# Fitting a minibinder to a Zn-ribbon OB-fold protein

An arginine at the end of a β-strand marks this site on the target, a Zn-ribbon domain-containing OB-fold protein from Actinomycetes. Alongside that strand lies a largely hydrophobic patch.

Target sequence: MDPSPFSGGTMDLRDVPAPDLDDPLFQGYWAGTAKGKLILPRCSGCERMNWPPRAMCPHCRSLKFEWEEHRPSGTLFSWTVVGRATAPGYREVPYTVGIIALDDAPVRLMGTVVGVEPDDIAMDMPLSARFTKAGSSLEFTVVQWGPALSRPVSSI

Starting minibinder, 65 residues: RGIEIDIPEYNVYIRHGTKEVDDEERLRIVLELVDFALRFMPDEEEAREILEAVREAVEEYIRNN

Predicted complex (target, then binder):
Amino acid sequence: MDPSPFSGGTMDLRDVPAPDLDDPLFQGYWAGTAKGKLILPRCSGCERMNWPPRAMCPHCRSLKFEWEEHRPSGTLFSWTVVGRATAPGYREVPYTVGIIALDDAPVRLMGTVVGVEPDDIAMDMPLSARFTKAGSSLEFTVVQWGPALSRPVSSI
Amino acid sequence: RGIEIDIPEYNVYIRHGTKEVDDEERLRIVLELVDFALRFMPDEEEAREILEAVREAVEEYIRNN
């Protein structure tokens, strides 16, 4: 009997098409990932976090947002393991897409889940963001989520 | 808890899990996650057809459970 086709594979992100890095709604986010930071928009009118970014706050109708850094950690809220035998980029091996509930804000982010076998994925598992280079002719940085890392031994 | 869907016409399989939510939110979440996973398919019409097949399968699952 063959083992499960869902194993935690490594994705080759060089073939992933770049997003519109000049989209003003996402400019703070992509500038953040390029620096290894999770930078998200907060409405200046009512101070609620908005994700995905919007031109107008749905809560108070403000058009002004401030970009702020957040800890790149969360817990797994939902996931889907998807497999197809022949696809470039995200489709060379079975892979997992998840929704991650951020630890320090009421925001849920969507992204790939890596570094864990599909059969080991669990609700509420702790995940940390990994900032991974993608693309080839137009390079950018994606956020992938993986098991939370141990504290460094040399931490004081 | 988990949902497993095979769509043999497209050689696609889906395994999904989530924290407890109502059925309408669950369907929306599954479709968003699958749509994200299919984002880079070269054939946009095939991706759309797969997504519709997933919708029908999840709706049937919810109806029967």
């Amino acid at each position: 009997m063959d083992p499960s086709p869902f194993s935690g594979g490594t994705m080759d992100l060089r073939d992933v098409p770049a997003p519109d890095l000049d989209d003003p709604l996402f400019q703070g986010y992509w500038a953040g990932t390029a620096k290894g930071k999770l930078i998200l928009p907060r409405c200046s009118g009512c101070e609620r976090m908005n994700w995905p970014p919007r031109a107008m706050c749905p809560h108070c109708r403000s058009l002004k947002f401030e970009w702020e850094e957040h800890r790149p950690s969360g817990t797994l809220f939902s996931w889907t393991v998807v497999g197809r035998a022949t696809a470039p980029g995200y489709r060379e091996v079975p892979y997992t897409v998840g929704i991650i509930a951020l630890d320090d804000a009421p925001v849920r982010l969507m992204g790939t889940v890596v570094g864990v076998e599909p059969d080991d994925i669990a609700m509420d598992m702790p995940l940390s963001a990994r900032f991974t280079k993608a693309g080839s002719s137009l390079e950018f940085t994606v956020v992938q989520w993986g098991p939370a890392l141990s504290r460094p031994v040399s931490s004081i | 808890r988990g949902i497993e869907i095979d769509i043999p016409e497209y050689n696609v399989y889906i395994r999904h899990g989530t924290k407890e939510v109502d059925d309408e939110e669950r369907l929306r979440i599954v479709l968003e996650l699958v749509d994200f996973a299919l984002r880079f398919m070269p054939d946009e019409e095939e991706a759309r057809e797969i997504l519709e097949a997933v919708r029908e399968a999840v709706e049937e699952y919810i109806r029967n459970n």

The binder's second strand pairs with the target strand that runs from F77 to that arginine, R84, while its first helix covers target V97, I99 and M110. Every structure and outcome here is computed by a prediction model, and none is measured. Each variant carries one or more swaps in the binder and is compared with the parent, the best design so far.

## 1. Y10→F, L33→R and M41→K

Q: Binder loop residues Y10 and M41 only graze target R84, while L33 in the first helix nestles among target S78, W79, T80, V97, G98, I99 and M110. What happens when all three change?

A: Predicted affinity falls, and the variant cannot be placed reliably on the target. Burying a charge at position 33 is the likeliest cause, though the swaps are not separated.

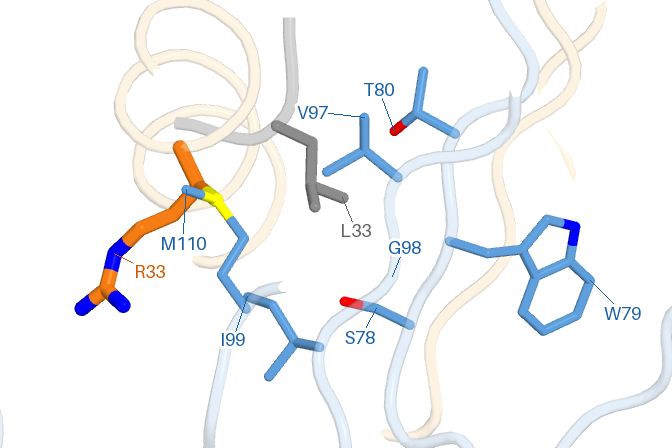
L33→R among target residues including W79, V97, I99 and M110, with the old side chain gray, the new one orange and the target's residues blue. The close-ups each come from a single predicted structure, whose polar contacts are dashed; the discussion ignores those that don't recur across predictions.

## 2. L38→E

Q: L38, in the binder's first helix, lightly touches target Y95. How does glutamate fare here?

A: The swap is computed to be unfavorable, and no dependable binding mode emerges. So faint a contact explains little, but leucine may help pack the binder itself.

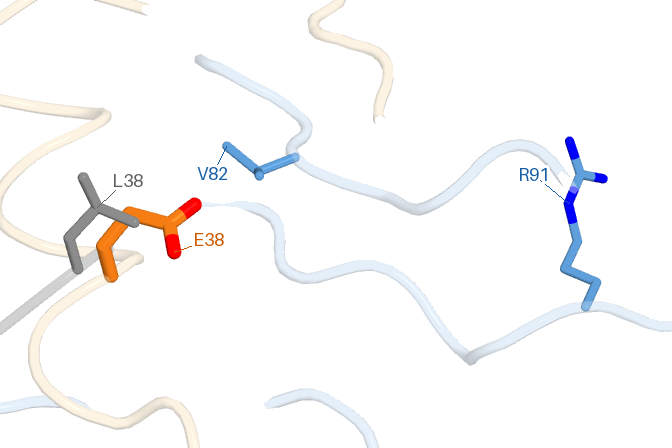
L38→E with target V82 and R91.

## 3. N11→L

Q: N11, on the binder's second strand, brushes target G83, R84 and A85. What does leucine do?

A: It is predicted to be tolerated, without gain, so the parent stays. L11 rests against target A85 and forms a backbone hydrogen bond with it, contacts that seem to add little overall.

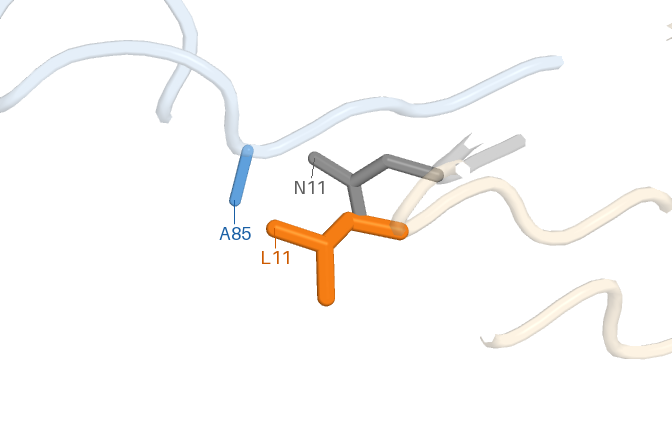
N11→L with target A85.

## 4. L38→V

Q: What if binder L38, at the fringe of target Y95, becomes the smaller valine?

A: Predicted affinity is about level, and the parent is kept. V38 makes the same marginal contact. Set beside glutamate, this suggests that nonpolar character matters more here than exact size.

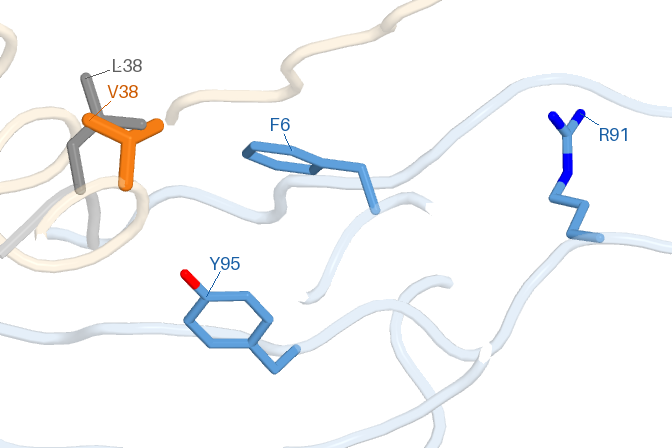
L38→V with target F6, R91 and Y95.

## 5. R15→H

Q: Binder R15, midway along the second strand, pairs its backbone with target V81. Does histidine make a difference?

A: The swap is computed to be neutral and is not adopted. H15 keeps the hydrogen bond, presumably because main-chain pairing needs neither side chain in particular.

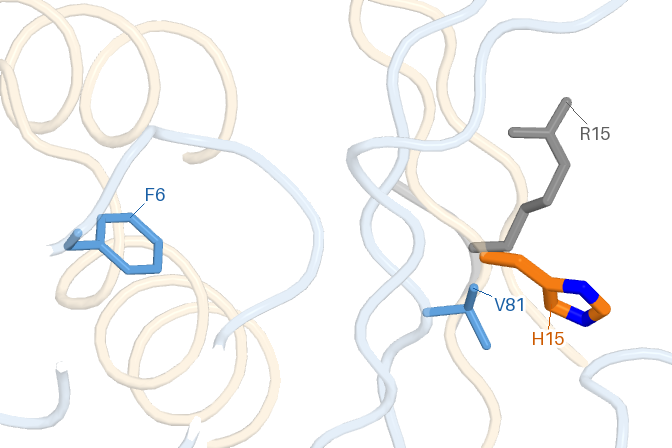
R15→H with target F6 and V81.

## 6. E46→P

Q: E46, in the binder's second helix, forms a salt bridge with target R84. What follows from proline?

A: It is predicted to be severely damaging, leaving no trustworthy model of the complex. Proline removes the charge and also lacks the amide hydrogen that helices use, so it may distort the binder.

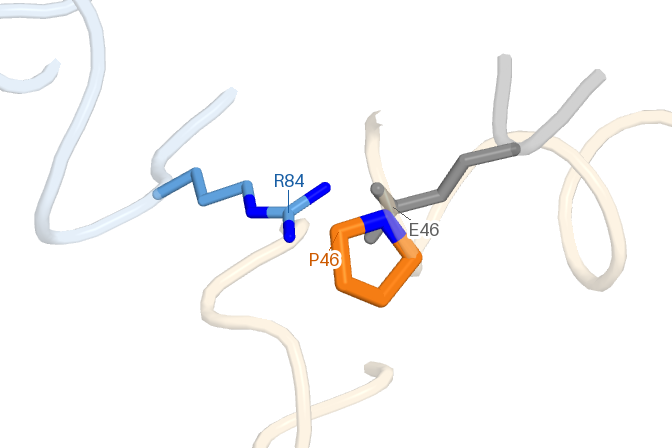
E46→P with target R84, the variant laid onto the parent's pose.

## 7. E25→R

Q: E25, in the binder's first helix, just reaches target R108. What does reversing its charge do?

A: Predicted affinity rises, and this variant becomes the parent. R25 has no lasting contact with the target. Elsewhere, binder E20 settles against target F77, and binder G17 loses a hydrogen bond to target S78. These contacts do not readily explain the gain.

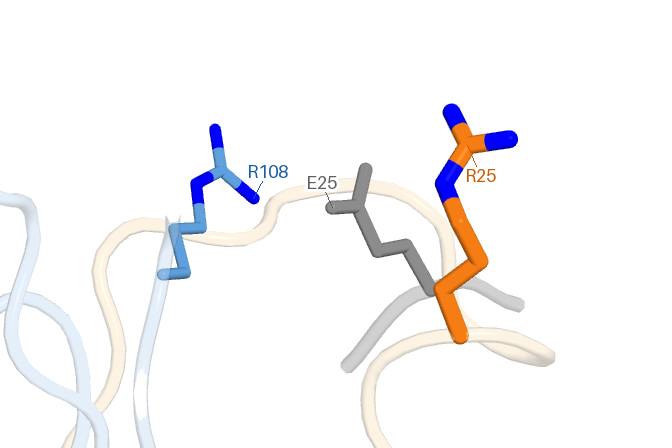
E25→R with target R108.

## 8. F40→L

Q: Binder F40, in the loop between the helices, lies against target M11, V16 and Y95. How does leucine compare?

A: It is computed to be unfavorable. L40 only skims target M11 and T112, suggesting that the larger aromatic ring is needed to span this hydrophobic surface.

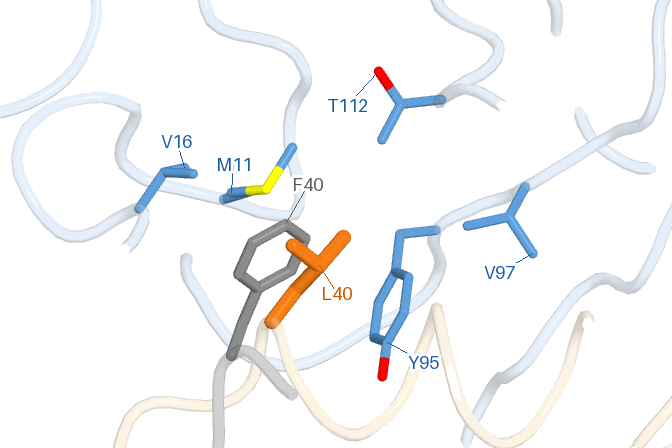
F40→L with target M11, V16, Y95, V97 and T112.

## 9. E32→D

Q: E32, in the binder's first helix, grazes target M110. What comes of shortening it by one carbon?

A: Predicted affinity hardly moves, and the parent stands. D32 grazes the same methionine, so side-chain length seems to matter little here.

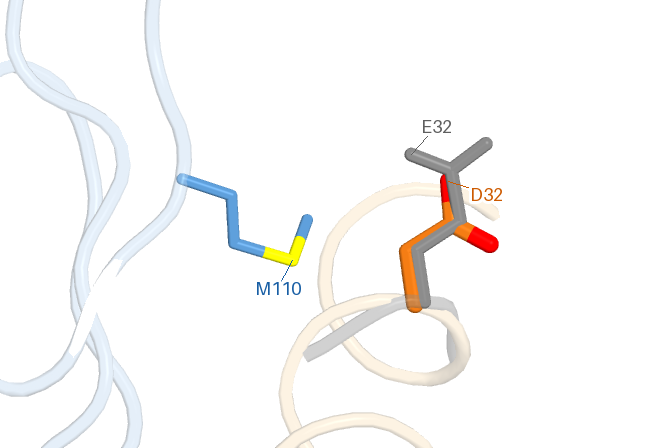
E32→D with target M110.

## 10. Y13→A, G17→E and E46→T

Q: On the binder's second strand, Y13 pairs with and rests on target G83, and G17 pairs with target W79. Binder E46 holds its salt bridge to target R84. How does this trio of swaps fare?

A: It is predicted to be tolerated but no better, and is not carried forward. A13 pairs with target G83 and R84 and touches target F6. E17 keeps its pairing, leans on target W79 and adds a backbone hydrogen bond to target S78. T46 leaves the interface, and binder V12 loses target R84. Gains may offset losses, and the salt bridge looks dispensable here, hinting that proline's harm in variant 6 is partly structural.

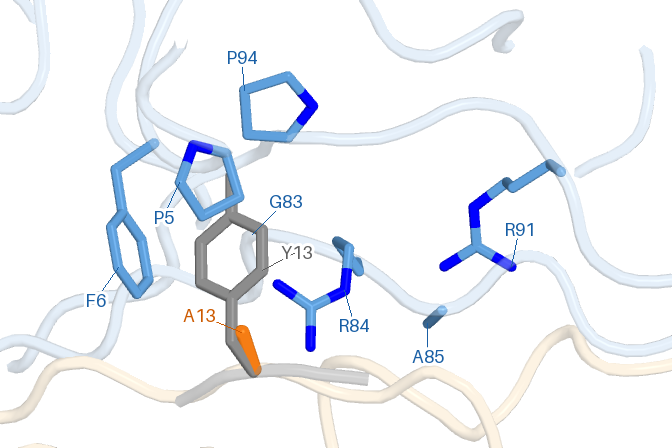
Y13→A with target residues including F6, G83, R84 and A85.

## 11. V12→F

Q: V12, on the binder's second strand, sits against target R84. What does a bulky ring do here?

A: The swap is predicted to be advantageous and joins the parent. F12 contacts target V82 as well as R84, probably covering more nonpolar surface. Binder I14 now meets target T80, and binder R15 and A37 gain hydrogen bonds to target P118 and T86, respectively. Some contacts lapse, including that of binder A37 with target V82.

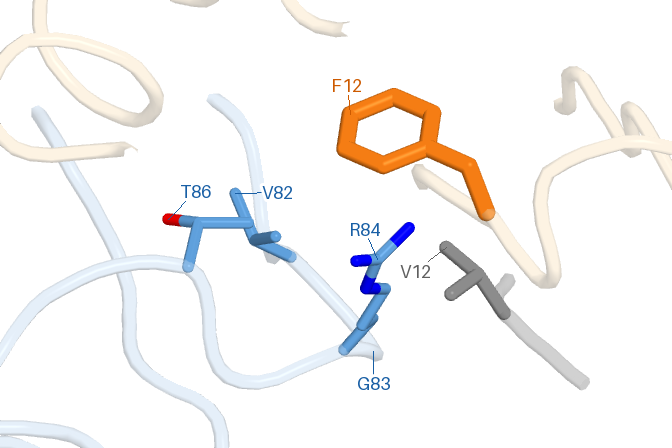
V12→F with target V82, G83, R84 and T86.

## 12. A37→Y

Q: A37, late in the binder's first helix, hydrogen-bonds through its backbone to target T86 and Y95. What is the effect of tyrosine?

A: Predicted affinity falls sharply. Y37 presses on target V82 and Y95, but both hydrogen bonds disappear, and binder L38 and F40 lose target T86 and A87, respectively. The ring probably wedges the helix away from a close fit.

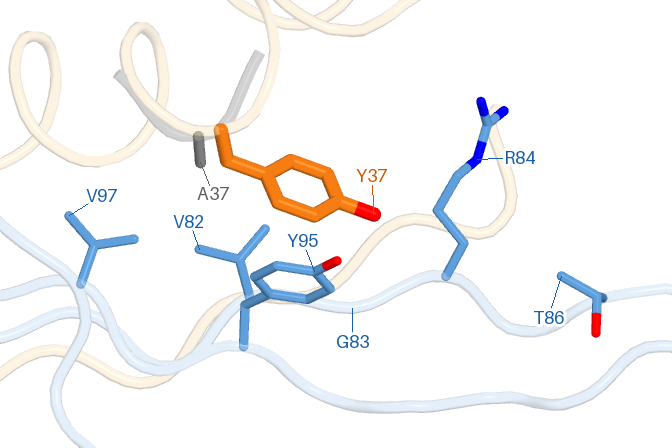
A37→Y with target residues including V82, T86, Y95 and V97.

## 13. E20→R

Q: E20, in the loop after the binder's second strand, leans on target F77. How does arginine behave?

A: It is computed to be strongly unfavorable, and the binder's placement becomes uncertain. The one contact does not account for this, though a positive charge beside binder K19 might unsettle the loop.

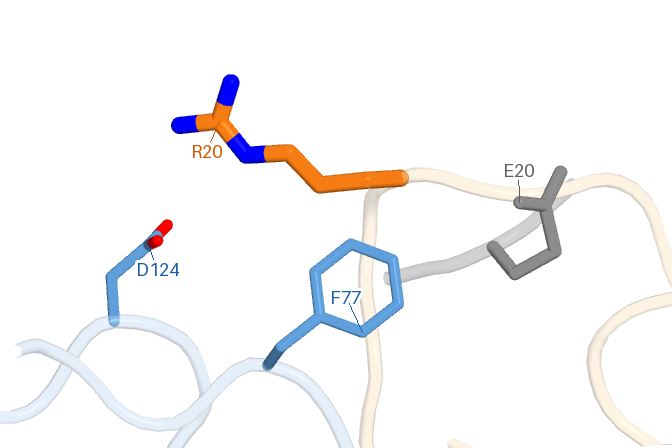
E20→R with target F77 and D124, the variant laid onto the parent's pose.

## 14. Y13→P, E32→D and F40→L

Q: Binder Y13 pairs with target G83, binder E32 brushes target M110, and binder F40 now lies on target P17 and A87. What do these swaps do together?

A: The combination is predicted to be damaging. P13 keeps a backbone bond to target G83 and D32 changes little, but L40 scarcely reaches target V16 and P17. Variant 8 makes F40→L a likely contributor, although proline may also strain the strand.

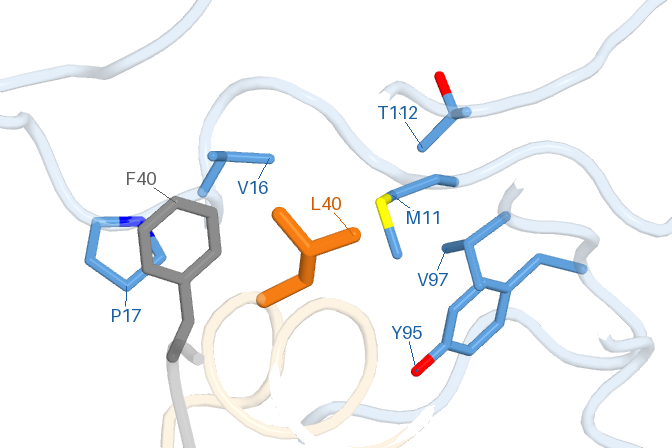
F40→L with target residues including M11, V16, P17 and Y95, the parent laid onto the variant's pose.

## 15. F40→W, E46→A and I50→E

Q: Binder F40 contacts target P17 and A87. In the binder's second helix, E46 forms a salt bridge with target R84, which I50 just touches. What happens when all three are replaced?

A: Predicted affinity falls steeply, with no convincing docked arrangement. Tryptophan may be too large, alanine cannot form the salt bridge, and glutamate may disturb the binder's core. None can be singled out.

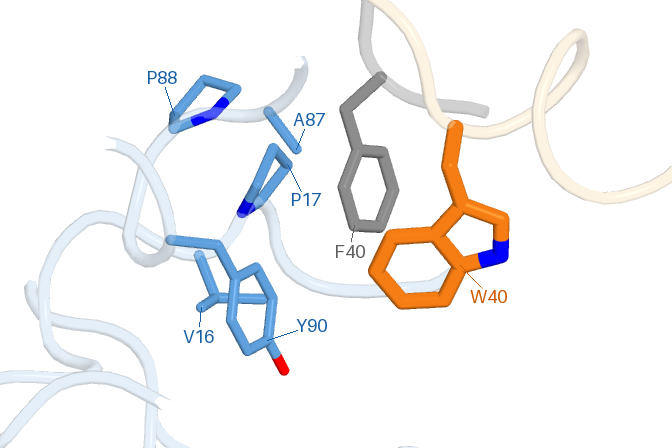
F40→W with target V16, P17, A87, P88 and Y90, the variant laid onto the parent's pose.

## 16. Y10→H, G17→E and E32→D

Q: Binder Y10 hydrogen-bonds through its backbone to target R84, binder G17 pairs with target W79, and binder E32 skims target M110. Where does this combination lead?

A: It is computed to be favorable, and all three swaps enter the parent. H10 only grazes target T86, and D32 stays near target M110. E17 again lies on target W79 and bonds through its backbone to target S78. Target R84 gains a salt bridge with binder D6 and hydrogen bonds with binder N11 and Y13, while losing binder F12. Fuller strand pairing may explain the gain, but no single swap can take the credit.

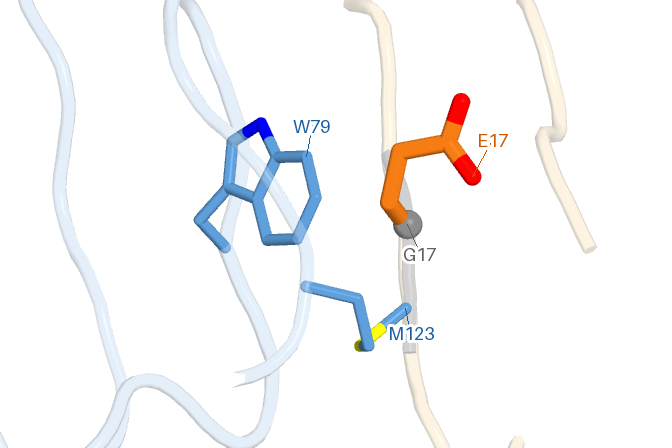
G17→E with target W79 and M123.

## 17. N11→S, E20→R and A37→P

Q: Binder N11 hydrogen-bonds to target R84 and A85, binder E20 rests on target F77, and the backbone of binder A37 bonds to target Y90 and Y95. How does changing these three turn out?

A: The variant is predicted to be highly damaging. S11 loses both bonds, R20 has no stable partner, and P37 bonds to target T86 instead, still touching target Y95. Target R84 trades binder D6 and Y13 for binder H10, F12 and E46. E20→R is harmful alone in variant 13, so it may suffice, though proline could also distort the helix.

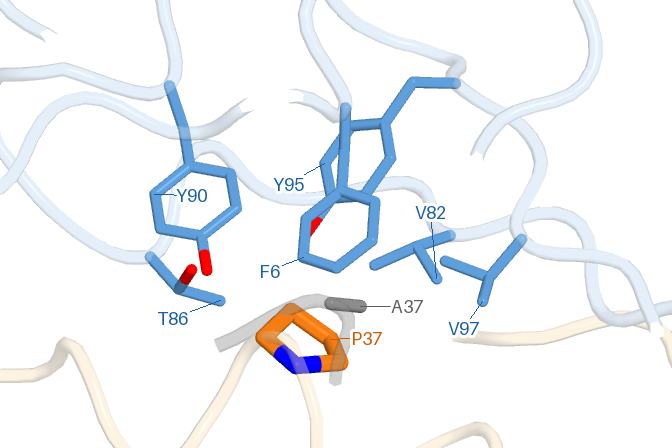
A37→P with target residues including V82, T86, Y90 and Y95.

## The resulting design

Variant 16 is the overall best. It carries Y10→H, V12→F, G17→E, E25→R and E32→D, its interface is modelled with confidence, and its predicted binding is far better than that of the starting design.

Final sequence: RGIEIDIPEHNFYIRHETKEVDDERRLRIVLDLVDFALRFMPDEEEAREILEAVREAVEEYIRNN

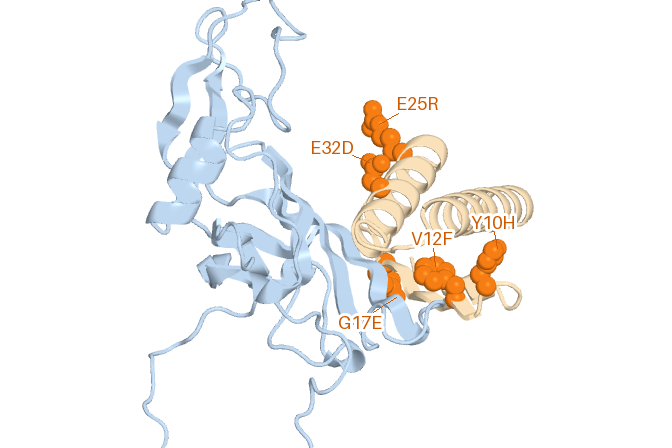
The whole final complex, with the target pale blue, the binder pale orange and the side chains that differ from the start as orange spheres.

## What this target wants from a binder

The predictions favor a binder strand, positions 11 to 18, paired along the target's edge. Backbone bonds carry much of this, leaving side-chain freedom at 15 and perhaps 13. An aromatic ring at 12 suits target V82, and glutamate at 17 fits against target W79. In the best model, charge pairs flank the strand: binder D6 with target R84, and binder K19 with target D124.

They also favor hydrophobic cover beside the strand, with binder L33 and F36 over target V97 and M110, a small alanine at binder 37, a nonpolar residue at 38 and phenylalanine at 40. Glutamate is preferred to arginine at binder 20 and the reverse at 25, for reasons the contacts leave open.

The predictions argue against tyrosine at binder 37, glutamate at 38, leucine at 40 and proline at 46. Charges at 33 and 50 also look risky, though that evidence comes only from combined swaps.